Scientist: The target is a protein adenylyltransferase from Thermoactinomycetaceae, possibly one domain of it. The site is mostly helical, mixing nonpolar side chains with lysines and arginines.

The target sequence is: MDPMKLEKFEKRATSLRLFALENSPIYGRFNFQHLQKMHKYIFQDVYEWAGKIREEDIFKGETMFARTLFIQNVSKDIFRSLSGEKNLKGLMVDEFCQRAAHYHAEINMLHPFREGNGRTQREFIRTLALNAGYELNWKHLDKETILKATIKSITDTKDLQEVIFSCISNHQPDKSLTRFYQSCDVDRGR

The starting minibinder, 63 residues long, is: MPFFDLDDDDLDFLKNYFSENGIDLSKEELQQALQNFLNGDDDKISDEDKKALQEFFDFDDDD

Colleague: All the structures and binding effects here are computed estimates, which only experiments could confirm. Each trial is compared with the parent sequence, meaning the best design so far.

Scientist: What comes of L14I in the binder's helix 1, D41Y in a loop and F59W in helix 3?

Colleague: The starting binder has no reliable placement on the target, so its residues have no contacts to assign. Computed binding stays about level. I14 rests against target F19 and Y41 against target K5, while W59 finds no lasting partner. The swaps are not kept.

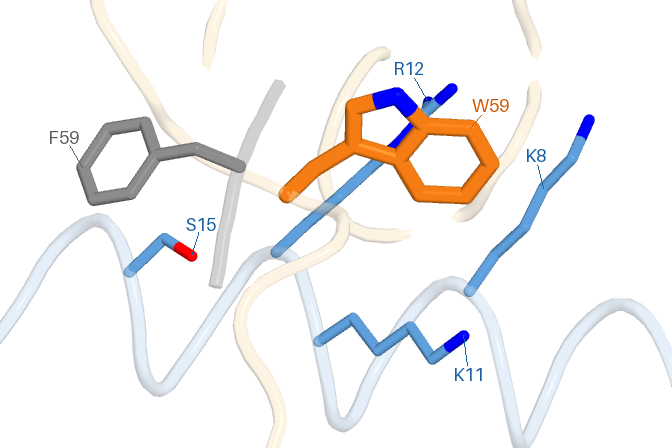
F59W near target K8, K11, R12 and S15, with the old binder overlaid on the new pose, the old side chain gray, the new one orange and target residues blue. Here and below, any dashes link polar atoms that lie close in one sampled model; the discussion ignores those that don't recur across predictions.

Scientist: And D60E with D61A, in the binder's tail?

Colleague: Again there are no earlier contacts to compare, and computed binding is essentially unchanged. E60 lies against target L18, while A61 meets target K143 and makes a backbone hydrogen bond to target R122. The parent sequence stays.

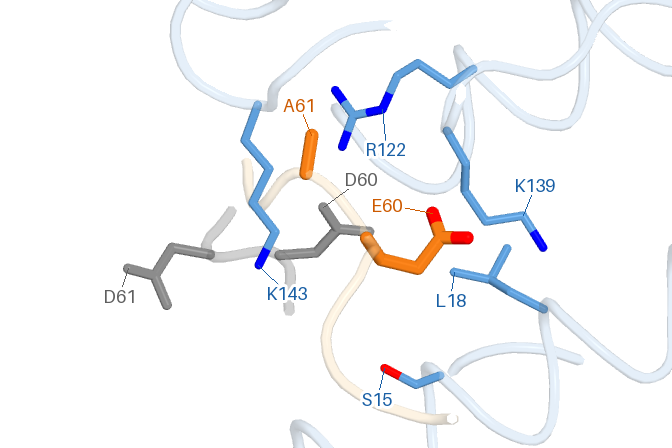
D60E and D61A near target L18, R122 and K143, with the old binder overlaid on the new pose.

Scientist: What about F13Y in helix 1 and F56G in helix 3?

Colleague: Neither phenylalanine has a defined partner yet. Computed binding goes down, and the placement remains uncertain. Glycine may loosen the helix, or tyrosine's hydroxyl may be costly to bury.

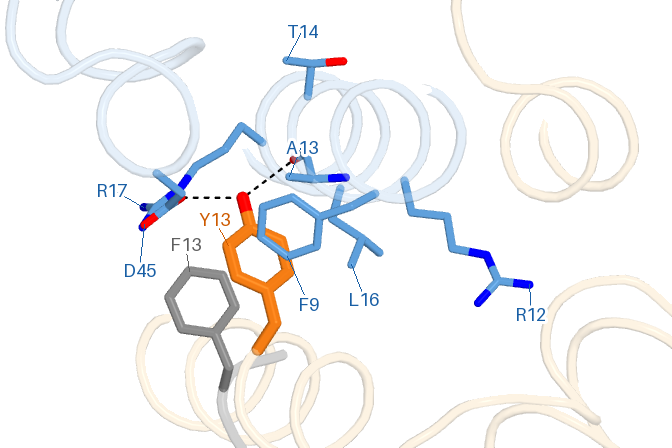
F13Y near target R12, A13 and L16, with the old binder overlaid on the new pose.

Scientist: Suppose the same helices take D10L and F56W.

Colleague: Against the same unplaced parent sequence, computed binding holds about steady. L10 touches target L16 and A20, and W56 touches target L16 and F19. These nonpolar pairings look sensible but bring no clear gain, and neither swap is kept.

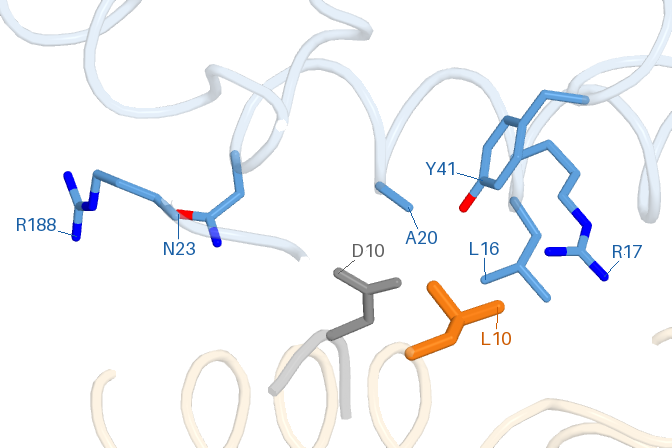
D10L near target L16, R17 and A20.

Scientist: How do M1E at the N terminus, F37Q in helix 2 and F59E in helix 3 fare?

Colleague: The original residues have no assignable contacts. With the swaps, computed binding goes down and no trustworthy pose emerges. Making three nonpolar residues polar may remove surface needed for folding or docking.

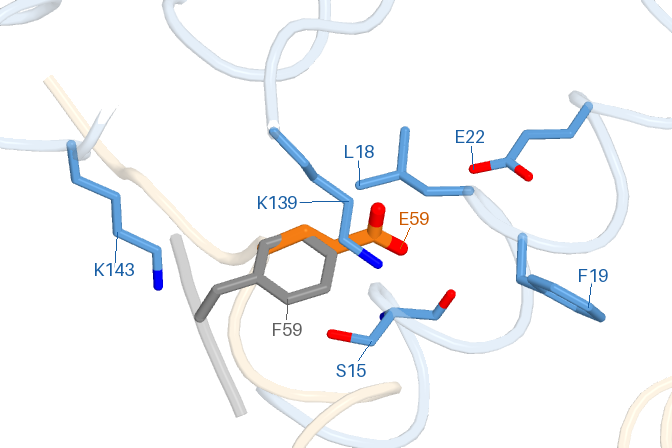
F59E near target S15, F19 and K139.

Scientist: What happens with D9F in helix 1 and L38V in helix 2?

Colleague: Neither old residue has an established partner. Computed binding goes up, and this becomes the parent sequence. Binder F9 settles against target L16, R17 and A20, and V38 against target F9, R12 and A13. A ring replacing a charge and a more compact nonpolar side chain plausibly help seat both helices, though their contributions can't be separated.

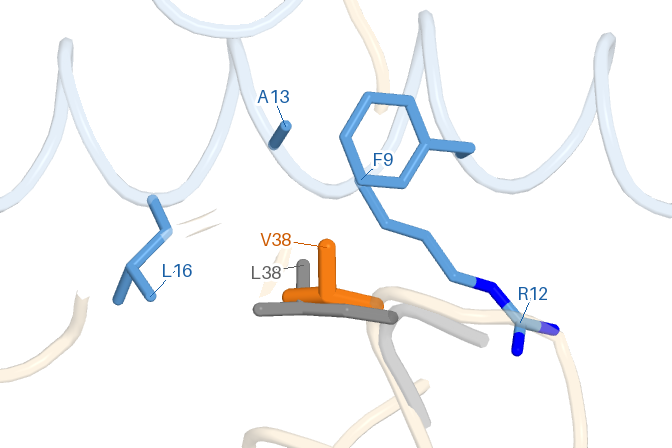
L38V near target F9, R12, A13 and L16.

Scientist: And P2G with D62E, at opposite ends of the binder?

Colleague: P2 rests on target F9. D62 hydrogen-bonds with target K60 and the backbone of target G116, N117 and G118, close to the like charge of target E115. Computed binding hardly moves, so the parent sequence stands. G2 has no stable contact, while E62 forms a salt bridge with target R119 but approaches the acidic target E10. Gains and losses may cancel.

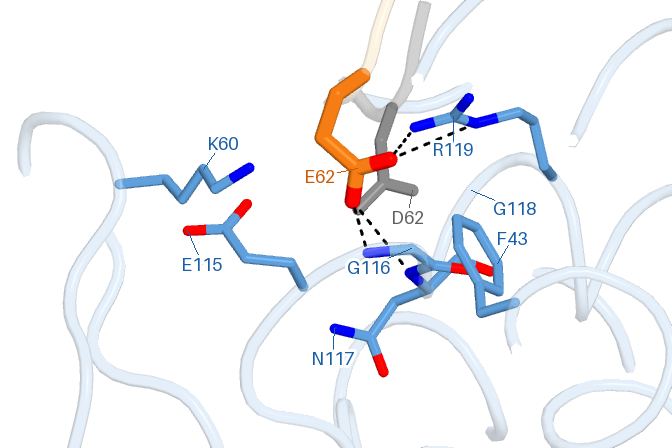
D62E near target K60, E115, G116 and R119.

Scientist: What of the loop swaps L6Y and D42S, with D58Q in helix 3?

Colleague: L6 grazes target L16, D42 forms salt bridges with target K8 and R12, and D58 has no regular partner. Computed binding goes down, and the binder can no longer be placed reliably. Losing D42's charge is a plausible cause, although the bulkier tyrosine could also interfere.

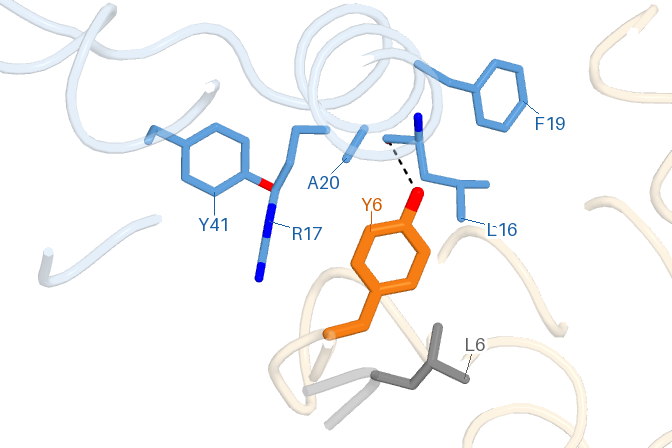
L6Y near target L16, R17 and A20.

Scientist: Take D5R in the opening loop, with D60E and D63Q in the tail.

Colleague: D5 has no lasting contact, D60 lies against target L18 and R119, and D63 brushes target K60 and L147. Computed binding goes up sharply, and all three swaps enter the parent sequence. R5 makes a backbone hydrogen bond to target R17. E60 touches target S15, forms a salt bridge with target K139 and makes a backbone hydrogen bond to target K143, despite the nearby acidic target E22. Q63 has no steady partner.

Elsewhere, binder F4 gains target R17, binder D8 loses its salt bridge to that arginine, and binder F9 leaves target L16 and R17 for S24 and R188. The benefit may come from this wider rearrangement, especially as D60E brings no gain when paired with D61A in the starting binder.

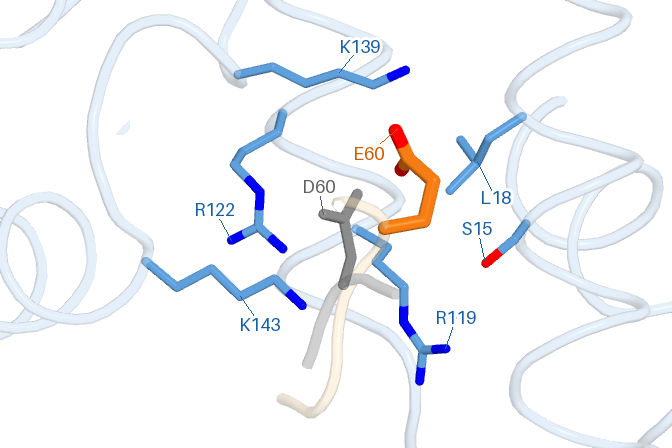
D60E near target S15, K139 and K143.

Scientist: What do F37M and V38A do in helix 2?

Colleague: F37 leans on target R12 and makes a backbone hydrogen bond to it. V38 fits against target F9, R12 and A13, bonding backbone to backbone with that F9. Computed binding goes down a long way. M37 keeps the target R12 contacts and adds target L16, but A38 retains only packing against target F9. Alanine is probably too small here, though losing the ring at 37 may also matter.

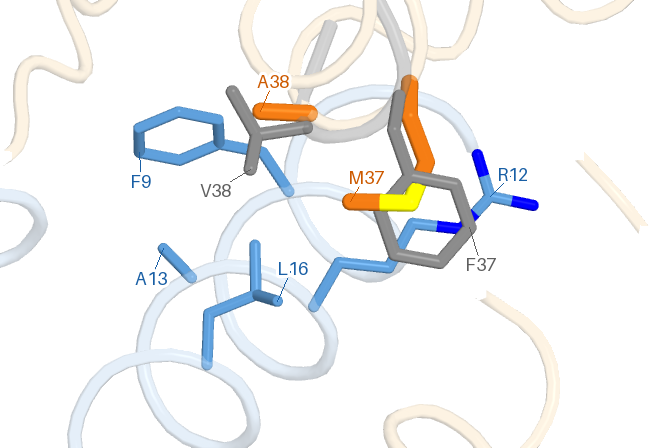
F37M and V38A near target F9, R12, A13 and L16.

Scientist: How about F4W in the opening loop with F59E in helix 3?

Colleague: F4 nestles among target A13, L16, R17 and D45, and F59 lies against target K139. Here computed binding goes down steeply. W4 touches target F9, L16 and D45, hydrogen-bonding to the aspartate, and E59 forms a salt bridge with target R12. The new polar bonds apparently don't repay the lost phenylalanine packing.

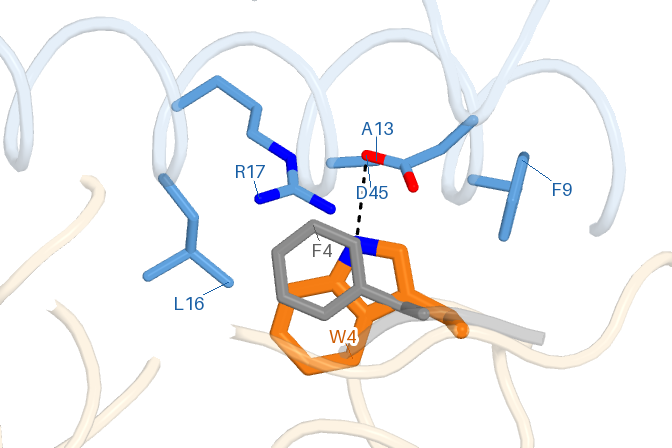
F4W near target F9, A13, L16, R17 and D45.

Scientist: And D7E in that loop, with N39I in helix 2?

Colleague: D7 only skims target R188, and N39 skims target K5 and F9. Computed binding goes down heavily, leaving no dependable pose. Such light contacts don't explain so large a loss.

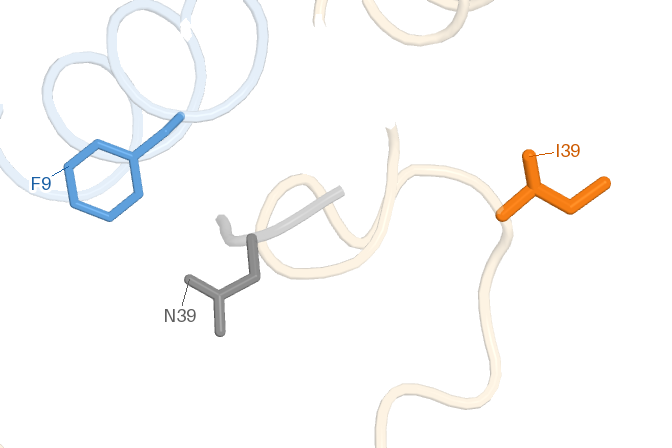
N39I near target F9, with the variant overlaid on the earlier design's pose.

Scientist: What follows from P2V near the N terminus, F13K in helix 1 and F59G in helix 3?

Colleague: P2 touches target M1 and F9, F13 covers target F19 and N23, and F59 meets target K139. Computed binding goes down by a wide margin. V2 keeps only target F9, K13 keeps only target N23, and G59 grazes target K143. Binder V38 also loses its backbone hydrogen bond. Removing two aromatic rings probably strips away useful packing.

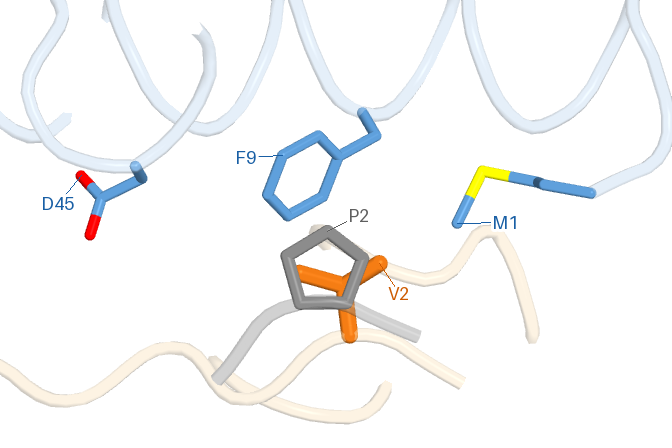
P2V near target M1, F9 and D45.

Scientist: Consider the binder swaps M1I at the terminus, F9Y in helix 1 and L53E in helix 3.

Colleague: Binder M1 contacts target M1 and K5, binder F9 contacts target S24 and R188, and L53 brushes target L16. Computed binding goes far down, and the placement becomes uncertain. A charge at 53 might disturb the binder's fold, or the added hydroxyl might fit poorly, but no swap is isolated.

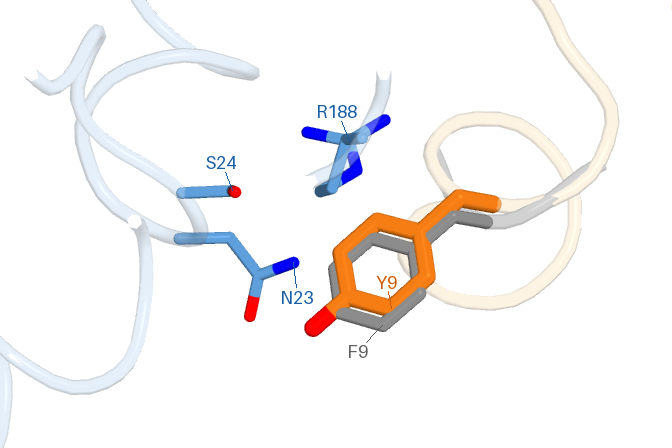
F9Y near target N23, S24 and R188.

Scientist: What about N39F in helix 2 and F56L in helix 3?

Colleague: N39 lightly touches target K5 and F9, and F56 just reaches target K139. With this pair, computed binding goes down. F39 presses against target F9 and L56 against target F19. However, target F9 loses binder P2 and its backbone bond with binder V38, and target F19 loses binder Y17. The new contacts seem to displace existing ones.

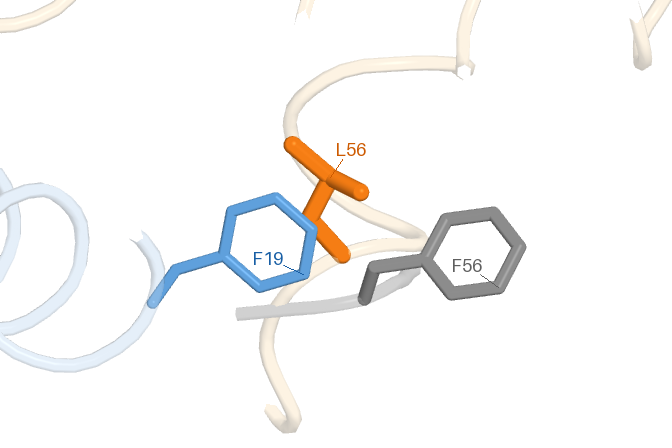
F56L near target F19.

Scientist: How do D7T in the opening loop and D61A in the tail fare?

Colleague: D7 skims target R188, while D61 lies against target R119 and forms salt bridges with it and target R122. Computed binding goes up, so both swaps join the parent sequence. T7 sits against target G189 and R190, while A61 only brushes its two arginines. Threonine's packing may outweigh the lost salt bridges, which can be worth little when exposed to water, but neither swap is tested alone.

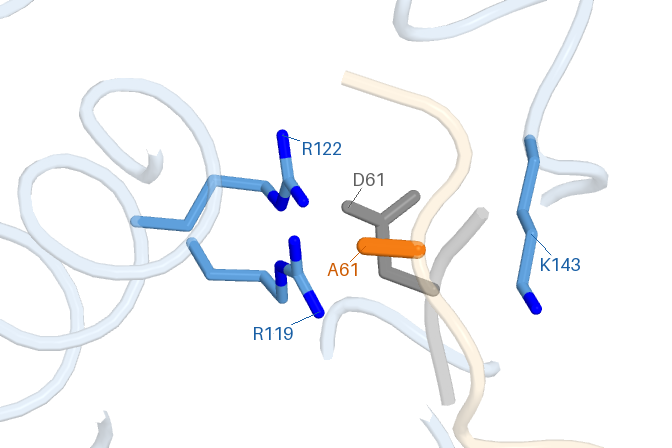
D61A near target R119, R122 and K143.

Scientist: And F13K with Y17F, both in helix 1?

Colleague: F13 lies across target F19, A20 and N23, and Y17 also meets target F19. Computed binding goes down greatly. F17 keeps its contact, but K13 merely grazes target N23. Binder T7 loses target G189 and binder F37 loses target L16, although binder D10 gains a salt bridge with target R188. Both trials containing F13K lose its target F19 contact, suggesting that lysine poorly suits this nonpolar patch.

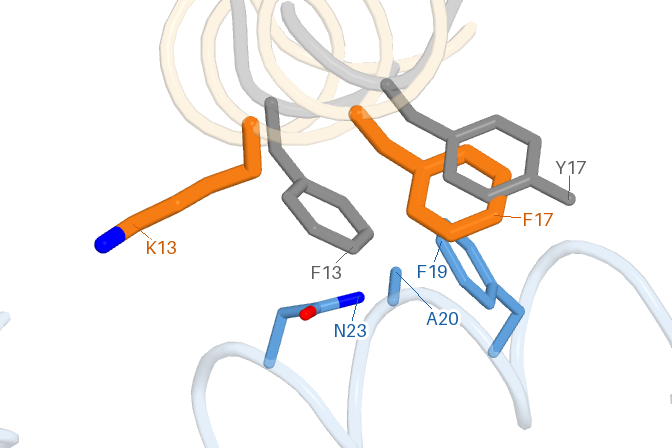
F13K and Y17F near target F19, A20 and N23.

Scientist: Which design is best overall?

Colleague: The one carrying D5R, D7T, D9F, L38V, D60E, D61A and D63Q. Its computed binding is far above the start, and its interface is predicted with confidence.

Its sequence is: MPFFRLTDFDLDFLKNYFSENGIDLSKEELQQALQNFVNGDDDKISDEDKKALQEFFDFEADQ

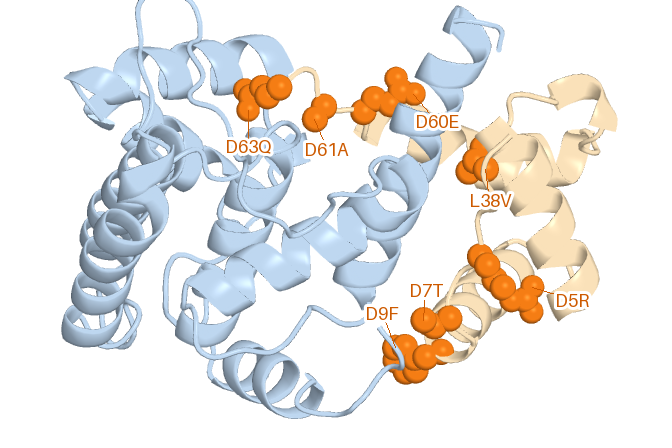
The whole final complex, with the target pale blue, the binder pale orange and side chains that differ from the start as orange spheres.

Scientist: So what does this target want from a binder?

Colleague: The predictions favor nonpolar coverage of target F9, A13, L16, F19 and A20. On the binder, that means phenylalanines at 4, 13 and 37 and a compact valine at 38, with its backbone hydrogen bond, supported by P2, L14, Y17, L34 and F56. At the edges, binder F9 lays a ring against target S24 and R188, F59 does so against target S15 and K139, and the small T7 meets target G189 and R190.

They also favor well-placed acids: binder D10 with target R190, D41 with target K5, and D42 with target K8 and R12. The tail looks more tolerant, since D61's salt bridges are dispensable and E60 shows no steady contact in the final model.

Because the swaps come in groups, lessons about single positions remain inferences. Still, the predictions argue against putting charges or glycine in place of interface rings, shrinking V38, neutralizing D42, or adding bulk at 4 and 39, where a new contact can cost several existing ones.